# Substitutions in a nanobody against a nuclear transport factor 2 family protein

The target is a nuclear transport factor 2 family protein from Daejeonella sp.

Target sequence: MKKQYLLVLGLLLSTWASAQTLNLEKEAIKKAVNTVFEGMRTSDSAMVKGVFAPNAVLQTIRPAKDGLSAMLSGDRMEPWLKAIAQPKTADQIWNEVMEFDQILIDGNLAQVWGKYIFNIGSKFSHCGTDNITLVKYVDGWKIVYLIDTSKKEGCQ

Starting nanobody, numbered sequentially along the chain, as is the target: QVQLVESGGGLVQAGGSLRLSCAASGYIAGIFSIGWYRQAPGKERELVAGIFVATDVTYYADSVKGRFTISRDNAKNTVYLQMNSLKPEDTAVYYCAALETKWAPSDYWGQGTQVTVSS

Predicted starting complex, target first:
């Protein structure tokens, strides 16, 4: 009789500890992604580069000329890092803010999906969805793949 | 899928002015920014000035701030570079370029226009 309560308590404590570990990993992943946005906001290209794994891929989905299908713009990080590093006045600052709508984790793999809004200074530029794949290395979570959409309307 | 055509280059004395034009055509709605770059003989291509298409916010290299002004005429899909107080070190081929997204390199370049500033 008392052993049944101890076994149930042990299962509840085990599930609580697993939930706390998952929550800590989700917060670490959010911090990694938000470090990219902070680096963009502060023109710190080294901060941005530090969140990405070597040979990470960045892409944007664009409408094709027919308006029905998609084109994929592939990119290299170096031109983006150079653009980030340019000194900016307050009205030129790159501001990206993301809602973390989904964070999926399997061990050292994570997938992040969320809506973003991009402003230049206080002026709206565009919005879309960030789809980000991360891998946990010895020095933390790193982005290995980022693909987004970009639109000027339908932002929430 | 953007075409860019520069014009307005030429020879000018130091202290003079020139106005460069970049006529853009094709799919402009997806362009993040349009900018001017320059390349002097034996030097790497460098940013001069640019404009973010959605916001009309401008940006400048330190070497041209206060002397050059970038602007855009949306009705004509044309970007202008007004170059005042020109110096011999401004001598270069000037290129118009378009950034497709914030991640993309500039894959859309004009053919360039020569600017020569004599002393």
């Amino acid at each position: 009789m008392k052993k049944q309560y101890l076994l149930v308590l042990g299962l509840l404590l085990s599930t609580w500890a697993s939930a706390q570990t998952l929550n800590l990993e989700k917060e670490a992943i959010k911090k990694a992604v938000n470090t990219v946005f902070e680096g963009m906001r502060t023109s710190d290209s080294a901060m941005v580069k530090g969140v990405f794994a070597p040979n990470a891929v960045l892409q944007t989905i664009r409408p094709a000329k027919d308006g029905l299908s998609a084109m994929l713009s592939g990119d290299r990080m170096e031109p983006w890092l150079k653009a980030i590093a340019q000194p900016k006045t307050a009205d030129q600052i790159w501001n990206e803010v993301m809602e973390f709508d989904q964070i999926l984790i399997d061990g050292n793999l994570a997938q992040v999906w969320g809506k973003y809004i991009f402003n230049i200074g206080s002026k709206f530029s565009h919005c879309g969805t960030d789809n980000i794949t991360l891998v946990k290395y010895v020095d933390g979570w790193k982005i290995v793949y980022l693909i987004d959409t970009s639109k000027k309307e339908g932002c929430q | 899928q953007v075409q860019l055509v520069e014009s307005g280059g030429g020879l000018v004395q130091a202290g003079g002015s020139l106005r460069l034009s970049c006529a853009a055509s094709g799919y402009i709605a997806g362009i993040f920014s349009i900018g001017w770059y320059r390349q002097a003989p034996g030097k790497e291509r460098e940013l001069v000035a640019g404009i973010f298409v959605a916001t009309d916010v401008t940006y400048y290299a330190d070497s041209v701030k206060g002397r050059f002004t970038i602007s855009r005429d949306n009705a004509k899909n044309t970007v202008y570079l007004q170059m005042n107080s020109l110096k011999p070190e401004d001598t270069a081929v000037y290129y118009c370029a378009a950034l497709e997204t914030k991640w993309a390199p500039s894959d859309y370049w004009g053919q360039g226009t020569q600017v020569t500033v004599s002393s």

All structures and binding outcomes here are computed, and none has been measured.

1. Phe32→Leu in CDR1 and Ala54→Tyr in CDR2 together come out behind the starting design in the prediction. The nanobody's Phe32 lies against target Trp94, Phe118, Ile120 and His126, a largely aromatic patch, while its Ala54 touches target Ser125. The variant has no reliable docking geometry, so its new contacts are unknown. Either removing a ring from the patch or adding a bulky one at position 54 could be responsible.

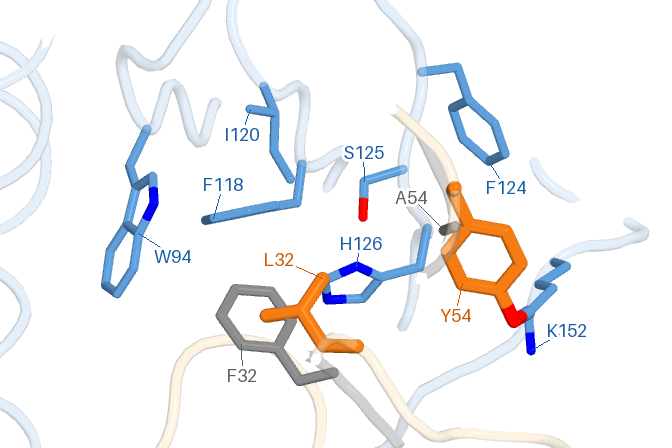
Phe32→Leu and Ala54→Tyr, with old side chains in gray, new ones in orange and target residues, including Trp94, Phe118 and Ser125, in blue. Throughout, dashed lines are the polar contacts of just the one model drawn; the text goes by what most predictions agree on, which may be fewer bonds.

2. Tyr59→Pro in CDR2 with Thr101→Val in CDR3 is predicted to be harmful. Tyr59 only grazes target Gln92, and Thr101 rests on target Thr60; after the substitutions, the nanobody cannot be placed with confidence. Proline may distort the local backbone, and valine keeps threonine's shape while losing its hydroxyl, but the two effects cannot be separated.

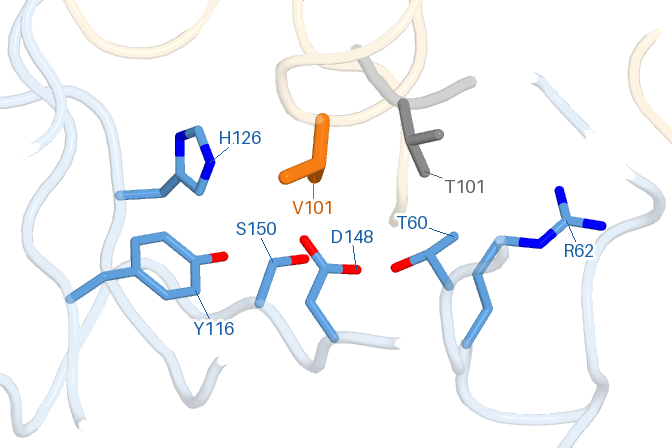
Thr101→Val near target Thr60, Arg62 and Asp148.

3. Pairing Val57→Ile in CDR2 with Glu100→Gln in CDR3 puts the design behind in the prediction. Val57 sits against target Gln92 and Ile120, while Glu100 forms a salt bridge with target Arg62 and a hydrogen bond to target Ser73. Losing the charge that complements Arg62 is a plausible cost, although the variant has no dependable pose and the larger isoleucine may contribute.

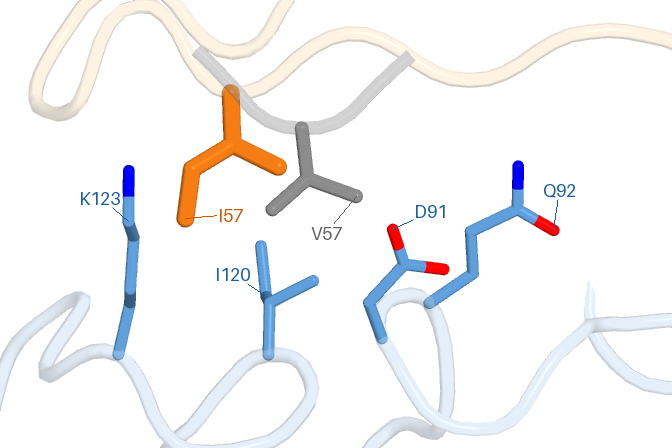
Val57→Ile beside target Gln92, Ile120 and Lys123.

4. Phe32→Arg and Thr101→Ser are predicted to be harmful as a pair. Arginine would bring a charge to the patch where phenylalanine meets target Trp94 and Phe118, and serine offers less surface to target Thr60. Both explanations are inferences, since no convincing complex emerges.

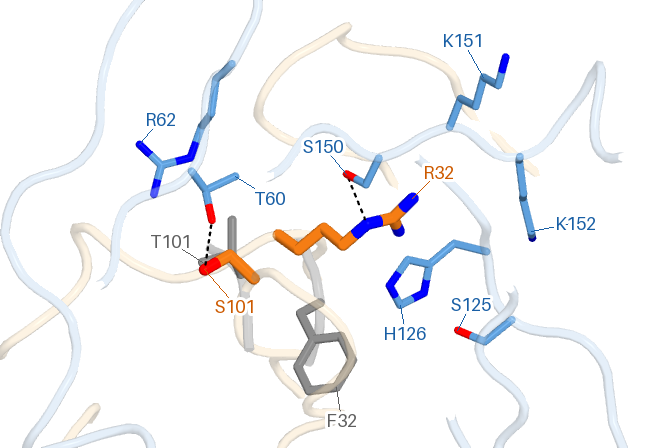
Phe32→Arg and Thr101→Ser with target Thr60, Arg62 and His126.

5. Phe32→Leu, now alone, comes out behind in the prediction. The binding geometry again becomes uncertain, so this substitution is enough to unsettle the model without Tyr54. Leucine is still hydrophobic, which suggests that the target's Trp94, Phe118 and His126 also favor the size and flat face of a phenyl ring.

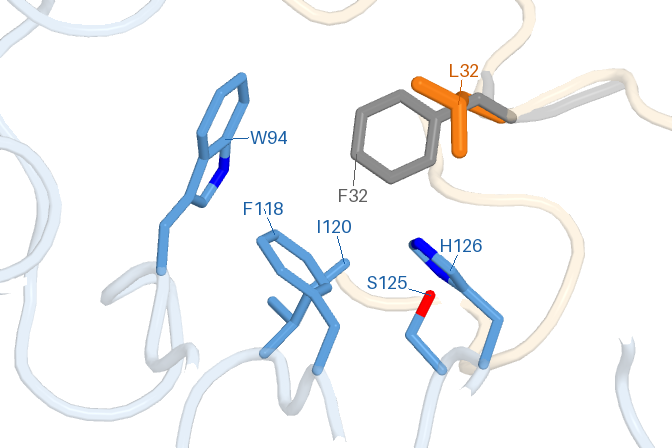
Phe32→Leu laid onto the earlier design's pose, among target Trp94, Phe118, Ile120 and His126.

6. Thr55→Tyr in CDR2 is predicted to be harmful. Threonine fits against target Ile120, Lys123 and Ser125, whereas the tyrosine variant finds no well-defined placement. There may simply be too little room here for a large ring.

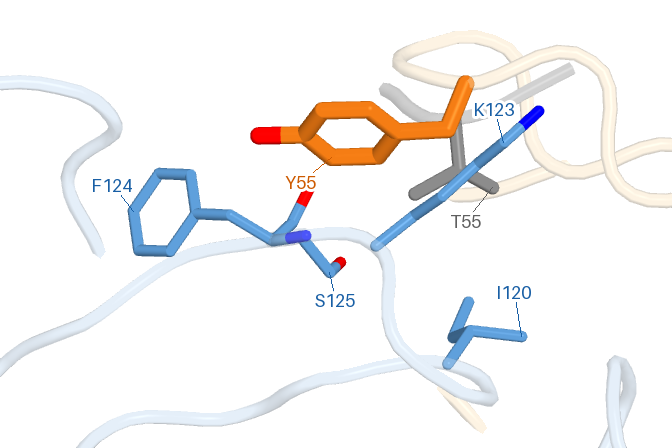
Thr55→Tyr overlaid on the earlier pose, beside target Ile120, Lys123 and Ser125.

7. Lys102→Arg with Trp103→Tyr, both in CDR3, comes out about level in the prediction. Lys102 forms salt bridges with target Glu96 and Asp148, hydrogen-bonds to target His126 and lies along target Met40, Trp94 and Phe118. Arginine keeps those polar partners and adds a salt bridge to target Asp130, a hydrogen bond to target Tyr116 and a backbone hydrogen bond to target Trp80, but gives up the Met40 and Trp94 packing. Tyr103 covers the same target residues as tryptophan (Leu58, Trp80, Leu146 and Asp148), while its hydrogen bonds move from target Thr60 and Asp148 to Glu96 and Asp130. The extra polar contacts bring no net predicted gain, and the starting design remains the running best.

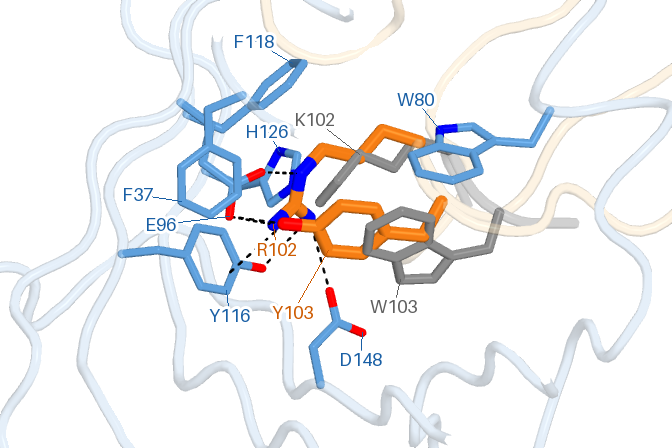
Lys102→Arg and Trp103→Tyr among target Trp80, Glu96, Tyr116 and Asp148.

8. Leu99→Ile in CDR3 comes out ahead in the prediction and is carried forward. Neither side chain makes a persistent contact with the target. Elsewhere, the nanobody's Gln1 now touches target Met71, and its Thr55 gains a backbone hydrogen bond to target Lys123. The β-branched isoleucine may adjust how the loop sits, but contacts at position 99 do not explain the result.

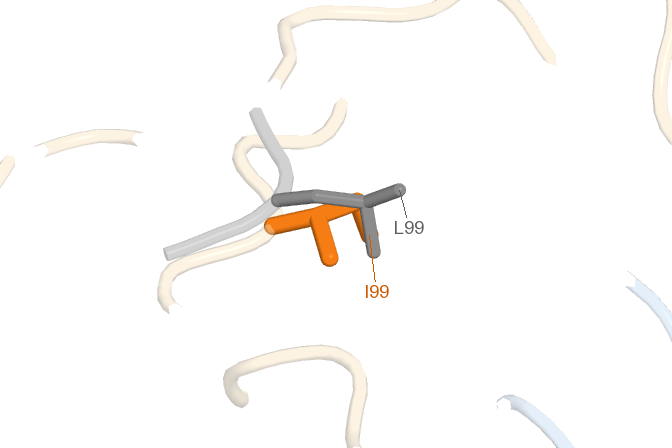
Leu99→Ile, with no target residue near enough to be drawn.

9. Ile31→Val and Phe32→Tyr, neighbors in CDR1, fall far behind the running best in the prediction. Ile31 makes only glancing contact with target Arg62, so suspicion falls on the hydroxyl added to the ring that faces target Trp94, Phe118, Ile120 and His126. Still, the variant cannot be docked reliably, and an effect of Val31 on the loop is not excluded.

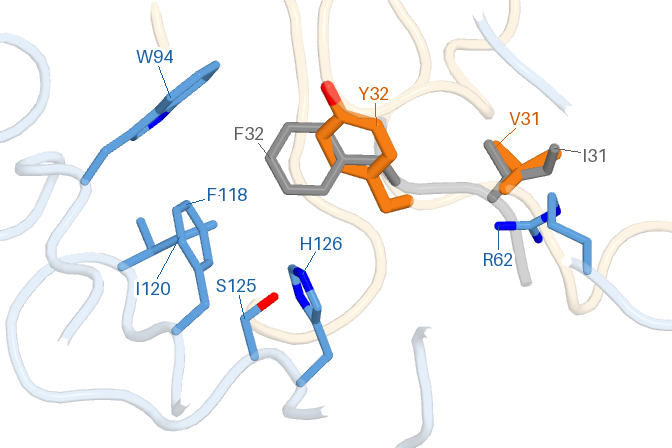
Ile31→Val and Phe32→Tyr laid onto the earlier pose, with target Arg62, Trp94 and Phe118.

10. Pro105→Met in CDR3 is predicted to be helpful, and joins Ile99 in the running best. Proline rests against target Pro79, whereas methionine contacts target Gly74. Removing the proline ring frees the backbone and supplies a longer, flexible side chain, either of which might let the loop settle better. The exchange of one packing partner for another explains little by itself.

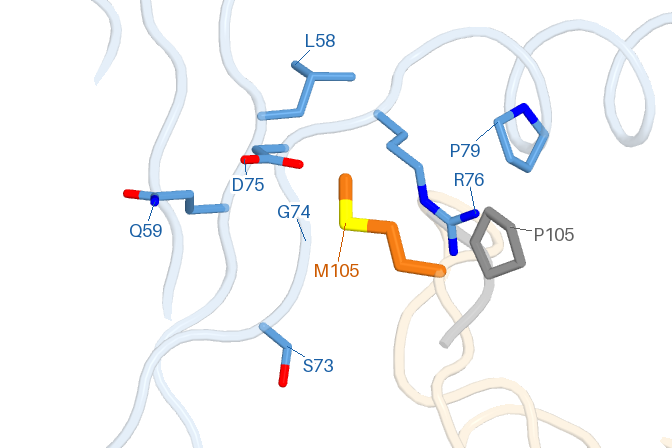
Pro105→Met near target Gly74, Asp75 and Pro79.

11. With Phe32→Met, the design comes out far behind in the prediction. No trustworthy arrangement replaces the ring's packing against target Trp94, Phe118, Ile120 and His126. Like leucine, methionine is nonpolar but lacks a rigid, flat surface, again suggesting that hydrophobicity is insufficient for this patch.

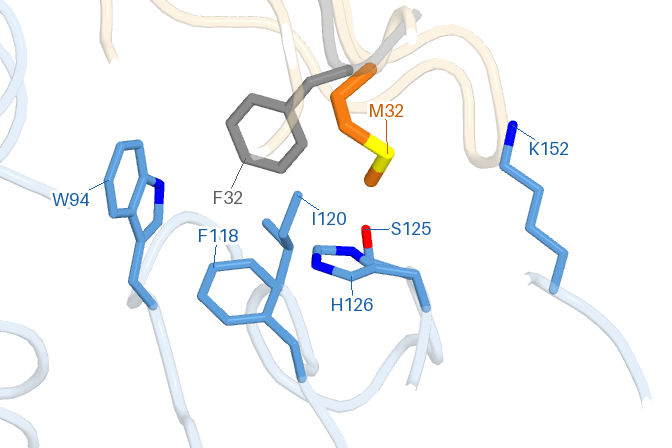
Phe32→Met overlaid on the earlier pose, among target Trp94, Phe118 and His126.

12. Phe32→Asn with Phe52→Leu in CDR2 is predicted to be very harmful. Both phenylalanines lean on target Trp94 and Ile120, so the pair strips two rings from one hydrophobic surface, and the nanobody's position becomes uncertain. The small, polar Asn32 could well be sufficient, given the earlier trials, leaving the effect of Leu52 unknown.

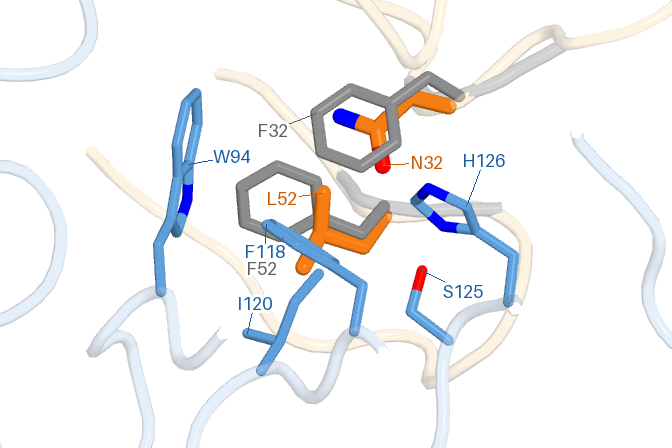
Phe32→Asn and Phe52→Leu laid onto the earlier pose, with target Trp94, Phe118 and Ile120.

13. Phe52→Tyr and Trp103→His together come out ahead in the prediction, and both are kept. Tyr52 preserves the packing against target Trp94 and Ile120 and adds a hydrogen bond to Trp94. His103 retains contact with target Leu58 and Trp80 and the hydrogen bond to target Thr60, while exchanging target Leu146 and Asp148 for Asp75. CDR1 contacts change too: Tyr27 hydrogen-bonds to the backbone of target Pro63 and meets target Ala64 and Lys65, while the nanobody's Ala29 loses its backbone hydrogen bond to target Lys152. The new bond from Tyr52 is an attractive explanation, but neither substitution is tested alone.

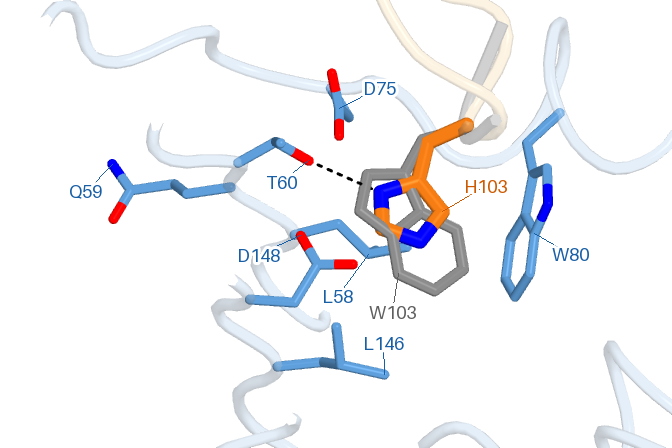
Trp103→His among target Leu58, Thr60, Asp75 and Trp80.

14. His103→Arg with Ala104→Ser in CDR3 is predicted to be helpful, giving a new running best. Arginine keeps histidine's hydrogen bond to target Thr60 and its packing against target Asp75 and Trp80, though it leaves Leu58. It adds salt bridges to target Asp75 and Asp148, a hydrogen bond to the backbone of target Gln59 and a backbone-to-backbone bond with target Arg76. Ala104 rests on target Pro79, whereas serine only brushes that residue and Asp75. The nanobody's Lys102 also regains contact with target Trp94. A long cation reaching two aspartates probably suits this site, although Ser104 may share the credit.

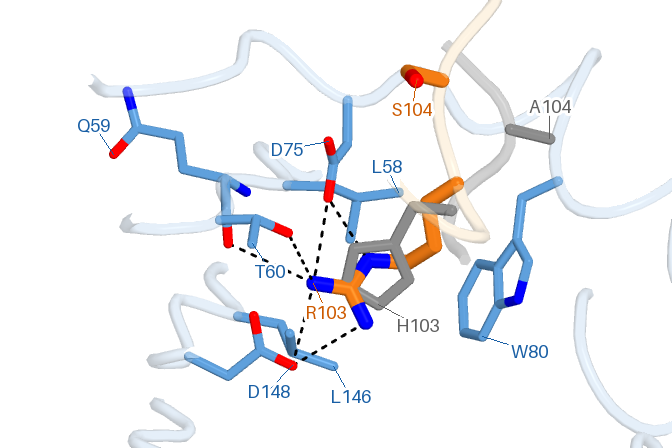
His103→Arg and Ala104→Ser with target Gln59, Thr60, Asp75 and Asp148.

15. Ala54→Phe and Val57→Tyr in CDR2 leave the design far behind in the prediction. Phe54 keeps alanine's contact with target Ser125 and reaches target Lys152. Tyr57 stays on target Ile120 but trades target Gln92 for Asp91 and Lys123, and the nanobody's Thr55 makes a backbone hydrogen bond to that lysine. These contacts do not account for so large a setback; perhaps the two rings fit only with strain.

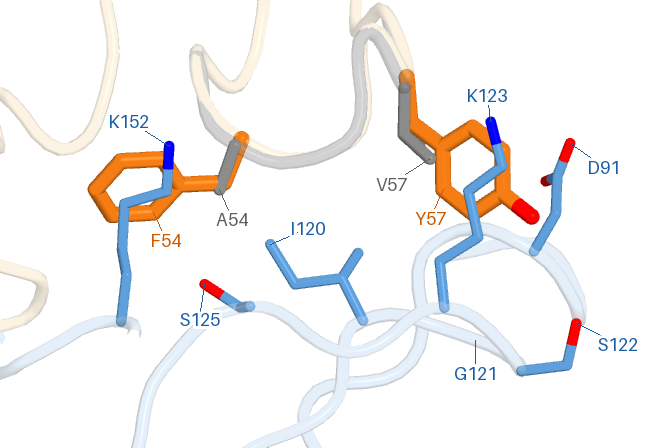
Ala54→Phe and Val57→Tyr near target Asp91, Ile120, Ser125 and Lys152.

16. Val57→Lys is predicted to be harmful, and the running best stands. Lysine keeps valine's contact with target Ile120 but leaves target Gln92 and lies against target Lys123, where like charges may repel. More generally, every larger residue tried at position 57 belongs to a design that falls behind, so compactness may matter. The backbone hydrogen bond from the nanobody's Thr55 to Lys123 appears here too, making it a poor guide to the outcome.

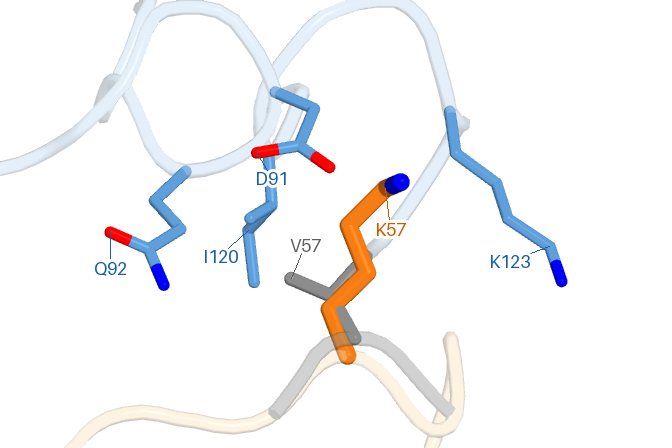
Val57→Lys beside target Gln92, Ile120 and Lys123.

The best design overall comes from trial 14 and is far ahead of the start in the prediction, with a confidently modelled interface. It carries Phe52→Tyr, Leu99→Ile, Trp103→Arg, Ala104→Ser and Pro105→Met.

Final sequence: QVQLVESGGGLVQAGGSLRLSCAASGYIAGIFSIGWYRQAPGKERELVAGIYVATDVTYYADSVKGRFTISRDNAKNTVYLQMNSLKPEDTAVYYCAAIETKRSMSDYWGQGTQVTVSS

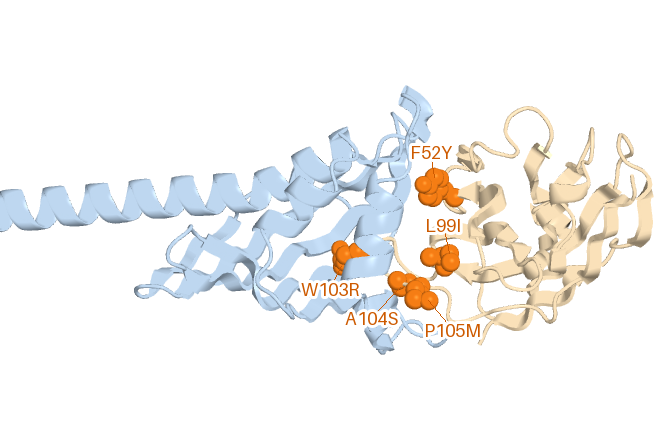
The whole final complex, with the target in pale blue, the nanobody in pale orange and side chains that differ from the start as orange spheres.

Against this target, the predictions favor aromatic packing combined with complementary charges. The nanobody's Phe32 covers the patch formed by target Trp94, Phe118, Ile120 and His126, supported by a ring at position 52, where tyrosine can also hydrogen-bond. CDR3 supplies the charges: Glu100 for target Arg62, a long cation at 102 for target Glu96 and Asp148, and Arg103 for target Asp75 and Asp148. In the same loop, isoleucine is preferred to leucine at 99 and methionine to proline at 105, possibly through loop shape.

The predictions argue most clearly against replacing the nanobody's Phe32, even with leucine or methionine. They also favor keeping its Ala54, Thr55 and Val57 compact, avoiding large rings at these positions and lysine at 57, with the firmest evidence at 55 and 57, where single substitutions are tested.